The target was a phage tail protein from Pseudomonas, possibly a single domain of it: MANQARGQRDYLLSVAAIRIAPLQDAADLDEATTAEVALLKKWKQYRVAVNRVPDQPDYPLSITWPVEPS

The starting binder was a nanobody, numbered here sequentially along its chain: QVQLVETGGGLVQAGGSLRLSCAASGNTFKDLIMGWYRQAPGKQRELVAAINPNGYKIYADSVQGRFTISRDNAKNAVYLQMNSLTPEDTAVYFCNAILLSYEDAQGDESYWGQGTQVTVSS

The predicted pose of the binder on its target:
């Protein structure tokens, strides 16, 4: 239970980082569109929520996994 | 700091294959998420494939089944085998390295290579 949950969290943190990288690069260059800036914020919020999964009251027995931005 | 150098790009006919390589400098390679992104003129840079330290791989839907990402931690290198290439794969391909941060205010550390051109002719 705990080992599987930790593996899933690490995987989702990887997914978030992979999606954030090009958006952050575009934002840093002042080339991001309004849509890209909004999506970057959603992915960063998602990353925060995933990182904090172990802080949930019933972790690791009951886990609410954050929903990826669409 | 991480420095990335891509090689292996070039011109290839549709249906052909190429293998891209990315050499990374630094002593943390095994802890990095390594990835390939591509950018055609006037388009966003898009994910092609990535591989995390545990060996989990992620592919864009458009390349699934045709491209394979791999890493060699002894050589500090990541590879992209590209098969069944089409003109739609034409782009500059960038190597990326990410060192995860668990702090909201700090963010991940991301490093980009210079890019290598891949051109697929019909």
């Amino acid at each position: 239970m705990a080992n599987q949950a930790r593996g899933q969290r690490d995987y989702l943190l990887s997914v978030a980082a992979i999606r954030i990288a090009p958006l952050q690069d575009a934002a840093d260059l002042d080339e991001a569109t309004t849509a890209e800036v909004a999506l970057l914020k959603k992915w960063k919020q998602y990353r925060v929520a995933v990182n904090r999964v172990p802080d949930q009251p019933d972790y690791p027995l009951s886990i609410t996994w954050p929903v990826e931005p669409s | 700091q991480v420095q990335l150098v891509e090689t292996g790009g070039g011109l290839v006919q549709a249906g052909g294959s190429l293998r891209l390589s990315c050499a990374a400098s630094g002593n943390t390679f095994k802890d990095l998420i390594m990835g390939w992104y591509r950018q055609a003129p006037g388009k966003q840079r898009e994910l092609v494939a990535a591989i995390n330290p545990n060996g989990y791989k992620i592919y864009a839907d458009s390349v699934q089944g045709r491209f394979t990402i791999s890493r060699d931690n002894a050589k500090n290198a990541v590879y992209l085998q590209m098969n069944s290439l089409t003109p739609e794969d034409t782009a500059v391909y960038f190597c990326n390295a990410i060192l995860l941060s668990y702090e909201d205010a700090q963010g991940d550390e991301s490093y980009w290579g210079q890019g290598t051109q891949v051109t697929v002719s019909s």

All structures and effects on binding described here were computed, and should be read as plausible predictions rather than measurements.

The replacement Q106K, in the binder's CDR3, was predicted to be beneficial. The glutamine had made no lasting contact, whereas the lysine residue formed a backbone hydrogen bond to target R47. Binder Y102 and D104 also gained hydrogen bonds to target D10 and N51, respectively, which suggested a better seated loop more than a direct use of the new charge. This variant became the template.

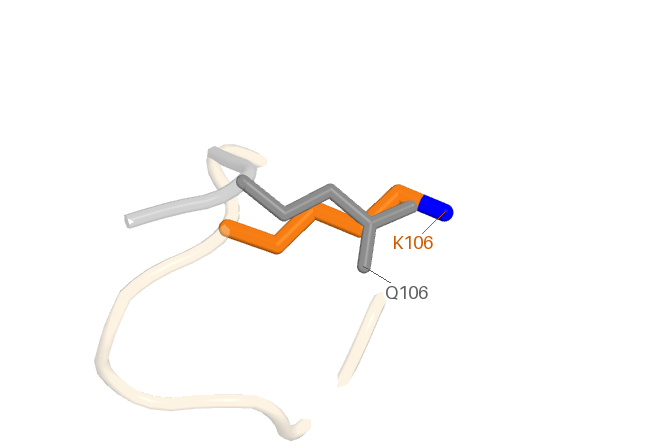
Q106K, with the old side chain in gray and the new in orange; target residues, blue in close-ups, are too distant to appear here. Only one of the repeated predictions is pictured each time, with dashes for its possible hydrogen bonds; the text counts only contacts that most of the models share.

With I33K, in CDR1, predicted binding was sharply reduced. The isoleucine had rested against target S14 and I18, and with lysine the binder could not be placed reliably. Burying a charge against this partly nonpolar helix face was probably too costly.

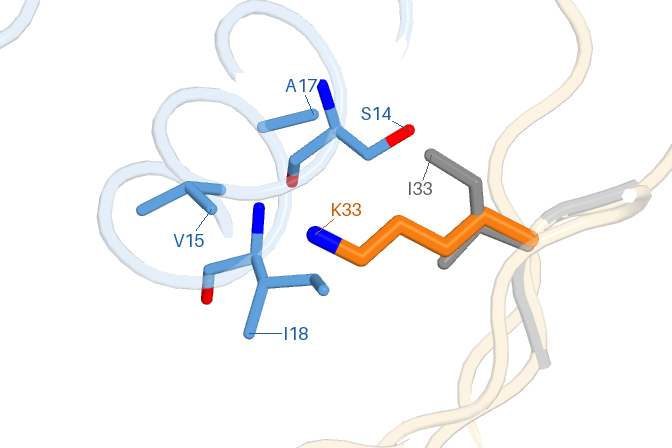
I33K laid onto the template's pose, beside target S14, V15, A17 and I18.

K106R came out far behind in the prediction. Arginine kept the positive charge but lost the backbone hydrogen bond to target R47, and the bond from binder D104 to target N51 went with it. Charge alone therefore seemed not to account for the benefit of lysine.

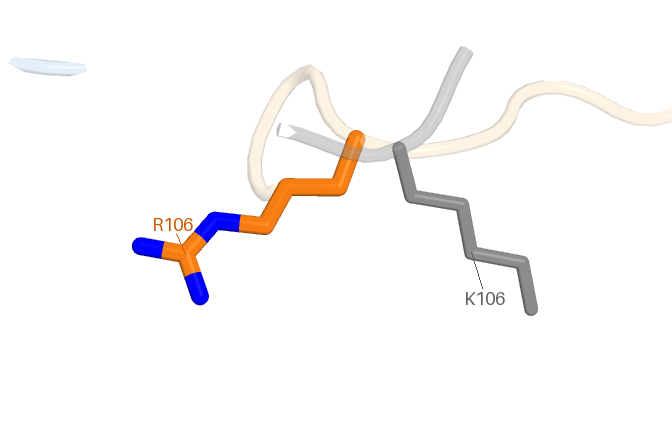
K106R, with no target residue near enough to be drawn.

S101I, in CDR3, brought a large predicted loss. The serine had hydrogen-bonded to target R47, while isoleucine, which has no hydroxyl, found no stable partner. The bonds from binder Y102 to target D10 and from binder K106 to target R47 also disappeared, as though the serine had helped position the loop.

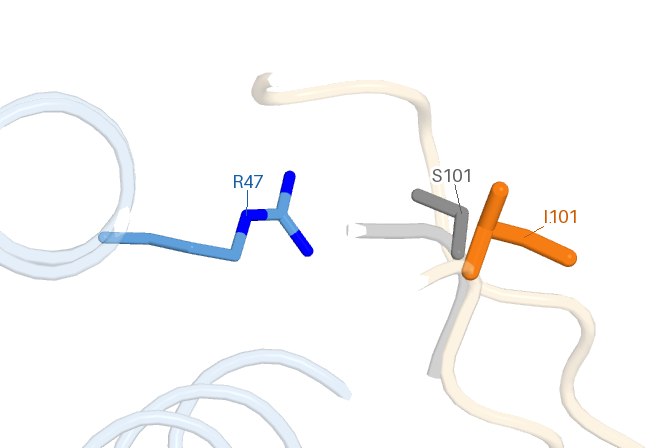
S101I beside target R47.

The neighboring replacement L100Y was predicted to be strongly deleterious. Leucine had lain against target L13, and the tyrosine variant had no dependable binding arrangement. A rigid aromatic ring may have been too bulky for this spot on the helix.

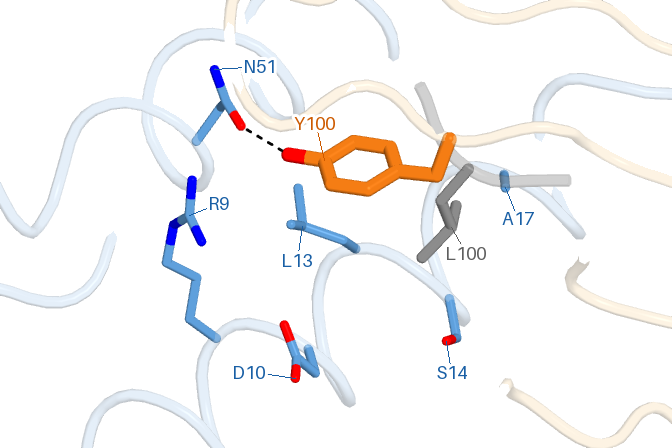
L100Y among target R9, D10, L13, S14, A17 and N51.

The modelled interaction got weaker with S101A. The serine's bond to target R47 was lost, as were the hydrogen bonds from binder Y102 to target D10 and N51 and from binder K106 to target R47. Since both a small and a large nonpolar residue fell short here, the missing hydroxyl was the likely common cause.

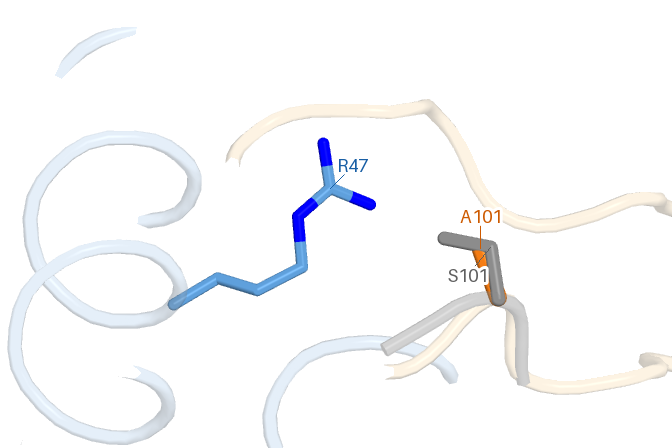
S101A next to target R47.

D104W, in CDR3, greatly reduced predicted binding. The aspartate had formed a salt bridge with target R52 and a hydrogen bond with target N51. Tryptophan lay against target V48 and N51 instead, while binder Y102 and K106 lost their backbone hydrogen bonds to the target. The added nonpolar surface apparently could not compensate for this polar network.

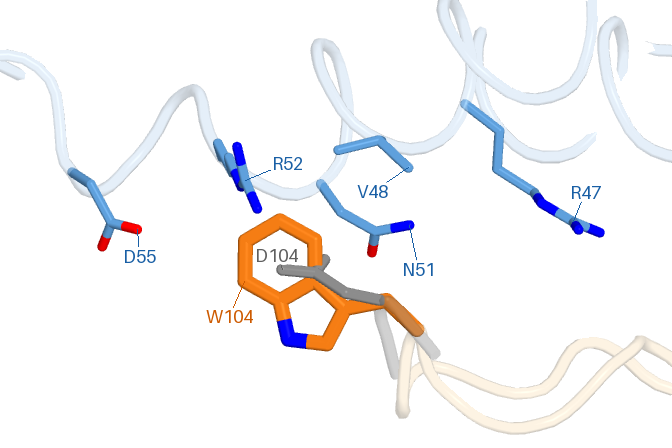
D104W with target R47, V48, N51, R52 and D55.

N54D, in CDR2, was predicted to be neutral. The asparagine had had no regular partner, whereas aspartate formed a salt bridge with target R6 in a shifted pose. Contacts were traded: binder I33 moved from target I18 to D10, and binder Y37 gained packing against target I18 but lost its hydrogen bond to that residue's backbone and its contact with target P22. The exchanges seemed to cancel, and the template was kept.

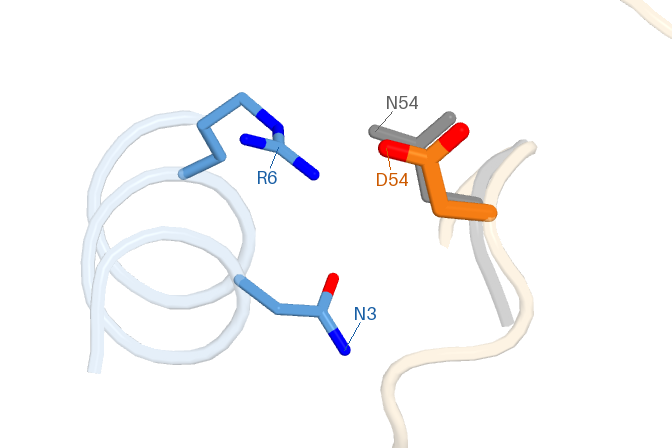
N54D near target N3 and R6, with the template laid onto the new pose.

G107T, in CDR3, gave a predicted loss. Glycine had only grazed target R47 and threonine made no persistent contact, so the contacts explained little. The loop may have needed a backbone shape that glycine adopts more easily.

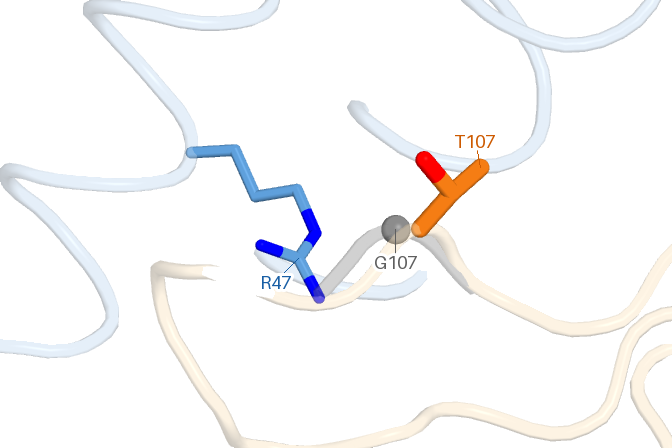
G107T near target R47.

The double replacement I33N/L100Q fell far behind the template in the prediction. Polar amides replaced the aliphatic side chains that had covered target L13, S14 and I18, and no reliable complex emerged. Loss of hydrophobic contact was a plausible cause, although the two replacements could not be judged separately.

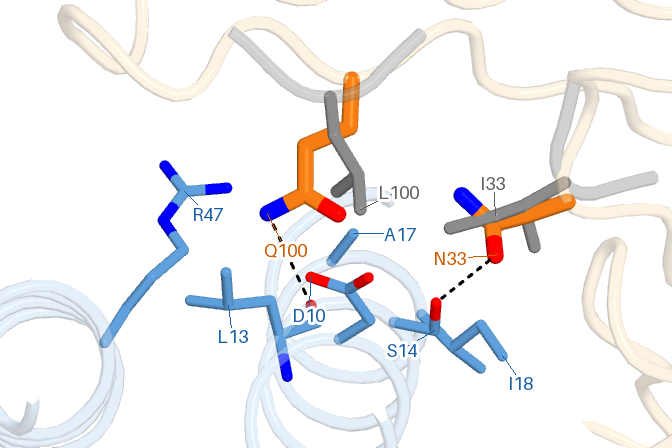
I33N/L100Q with target D10, L13, S14, A17, I18 and R47.

Predicted binding was improved by S110F, in CDR3. Serine had scarcely reached target A21, but the phenyl ring spread over target I20, A21 and Q24. Binder I98 gained a contact with target I18, while binder I58 lost one with target V15. The ring probably helped by covering a largely nonpolar stretch of helix, and the variant became the template.

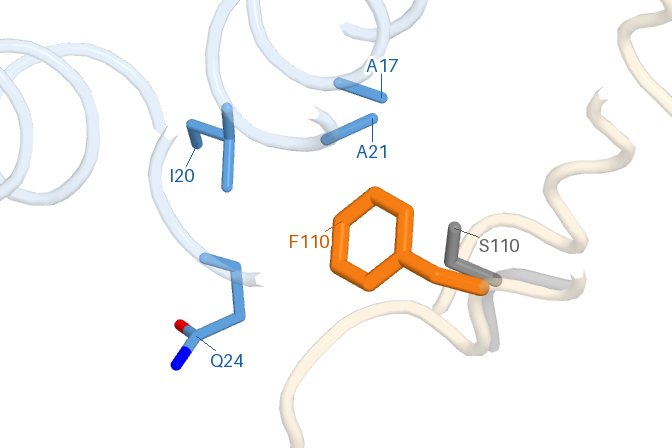
S110F beside target A17, I20, A21 and Q24.

L100M left predicted binding essentially unchanged. Methionine met target L13 as leucine had, although binder D104 lost its packing against target R52. Unlike tyrosine, a flexible nonpolar chain of about leucine's size appeared to fit. The template retained leucine.

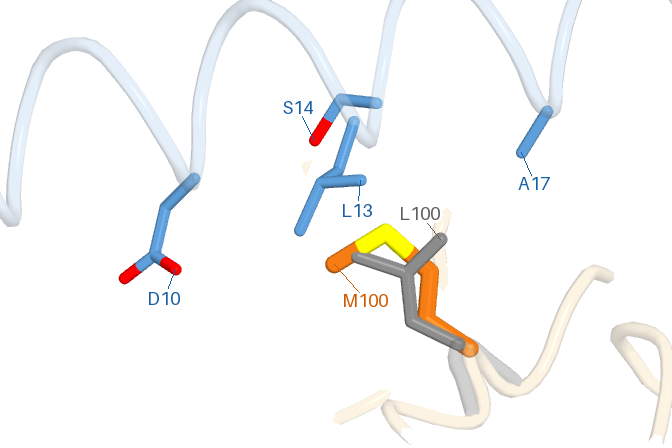
L100M among target D10, L13, S14 and A17.

Y56E/A105R, spanning CDR2 and CDR3, came out ahead in the prediction. Glutamate lay against target Y11 as tyrosine had, and arginine, replacing an alanine with no lasting contact, sat near the like charge of target R52. Binder D104 and F110 gained packing against target N51 and A17, respectively, but binder N52 and Y102 lost hydrogen bonds to target S14 and D10. These mixed changes did not explain the gain, and neither replacement could be credited alone. Both were carried into the template.

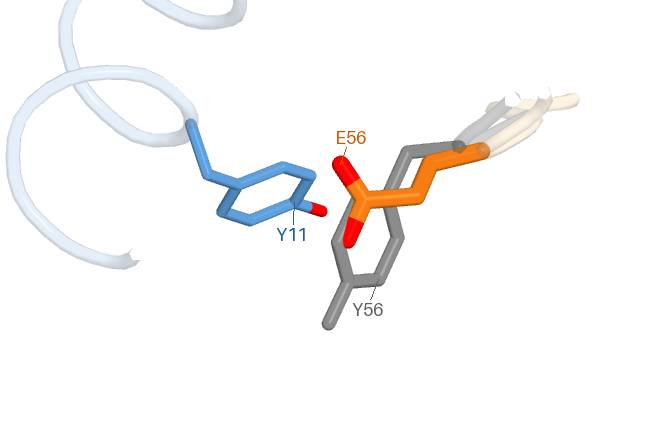
Y56E next to target Y11.

I58F/G107I, also in CDR2 and CDR3, made the modelled interaction much weaker. Binder I58 had brushed target Y11, V15 and I18, and binder G107 had brushed target R47. With both enlarged, the binder had no convincing placement. Crowding or loop strain could have been responsible, the latter in keeping with G107T.

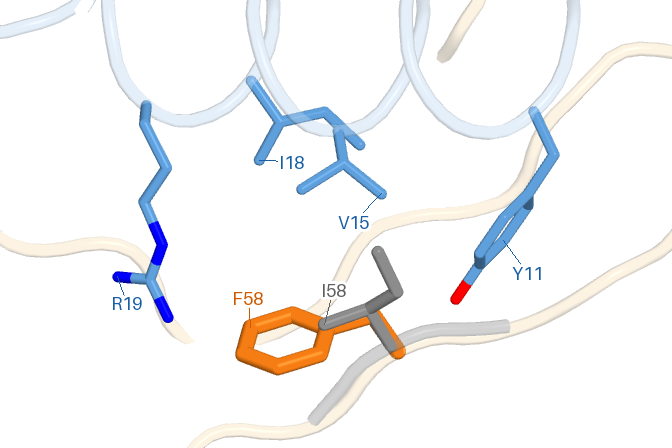
I58F laid onto the template's pose, with target Y11, V15, I18 and R19.

F110L was predicted to be deleterious. Phenylalanine had covered target A17, I20 and A21, whereas leucine reached target A21 and Q24. Binder S101, E103 and K106 also lost their hydrogen bonds to target R47. The broad ring thus seemed to steady CDR3 in a way that a smaller hydrophobic group did not.

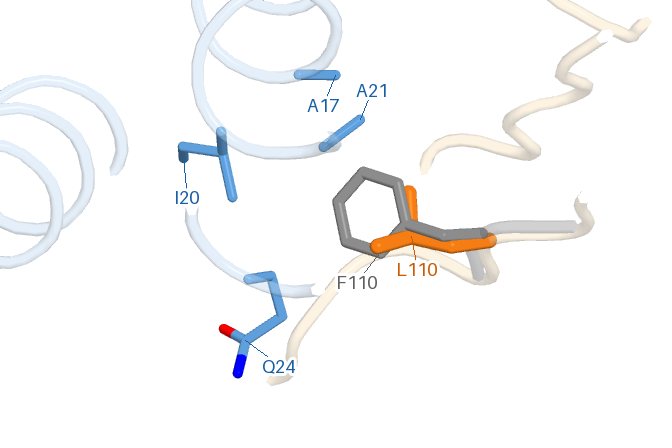
F110L beside target A17, I20, A21 and Q24.

For I33Y/D104L the predicted loss was large. The variant gave up both the isoleucine that sat against target S14 and I18 and the aspartate that paired with target R52, and its position on the target was uncertain. Each site had already proved sensitive to a different replacement, so either could have contributed.

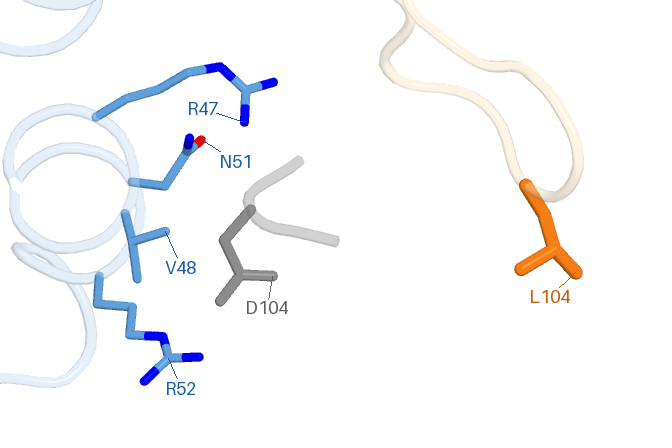
D104L laid onto the template's pose, with target R47, V48, N51 and R52.

E103Y/D104I, in CDR3, reduced predicted binding severely. The backbone hydrogen bond from binder position 103 to target R47 vanished, and isoleucine only skimmed target N51 and R52, with no salt bridge. Binder S101 also lost its bond to target R47. Removal of the aspartate fitted the earlier losses at 104, though the tyrosine's share was unknown.

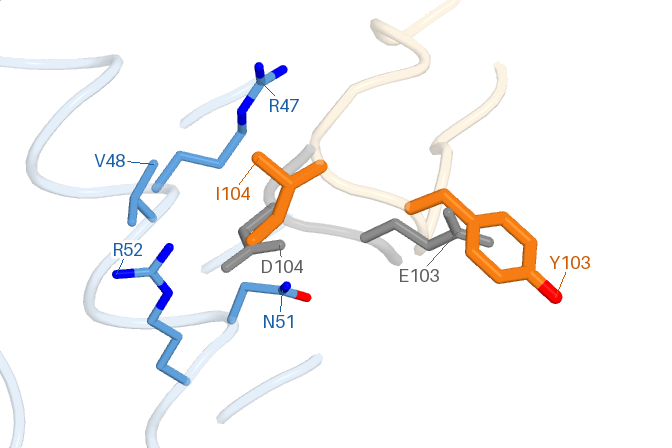
E103Y/D104I with target R47, V48, N51 and R52.

The best design overall carried Y56E/A105R/Q106K/S110F, had a confidently modelled interface, and came out far ahead of the start in the prediction: QVQLVETGGGLVQAGGSLRLSCAASGNTFKDLIMGWYRQAPGKQRELVAAINPNGEKIYADSVQGRFTISRDNAKNAVYLQMNSLTPEDTAVYFCNAILLSYEDRKGDEFYWGQGTQVTVSS

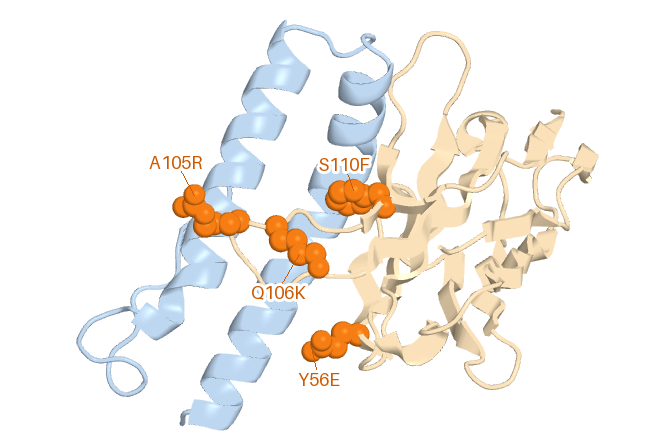
The whole final complex, with the target in pale blue, the binder in pale orange and side chains that differ from the start as orange spheres.

Taken together, the predictions favored a binder that covered the target's helix from L13 to P22 with nonpolar side chains of suitable size. This meant isoleucine at binder position 33, leucine or methionine at 100, and phenylalanine in preference to leucine or serine at 110. Binder Y37, L47, A50, I98 and W112 completed that surface, and binder Q44 and R45 made polar contacts with target E36 and D25, although none of these was varied.

Around target R47, N51 and R52, the predictions favored a polar CDR3: serine at 101 to hydrogen-bond with R47, aspartate at 104 to pair with R52, and lysine at 106 and glycine at 107, probably to maintain the loop's shape. The unvaried binder D108 added a salt bridge to target R47. Binder E56 and R105 were favored as a pair, for no clear structural reason. The changes to avoid, by these predictions, were a positive charge at 33, an aromatic ring at 100, nonpolar residues at 101 or 104, arginine at 106 and a branched side chain at 107.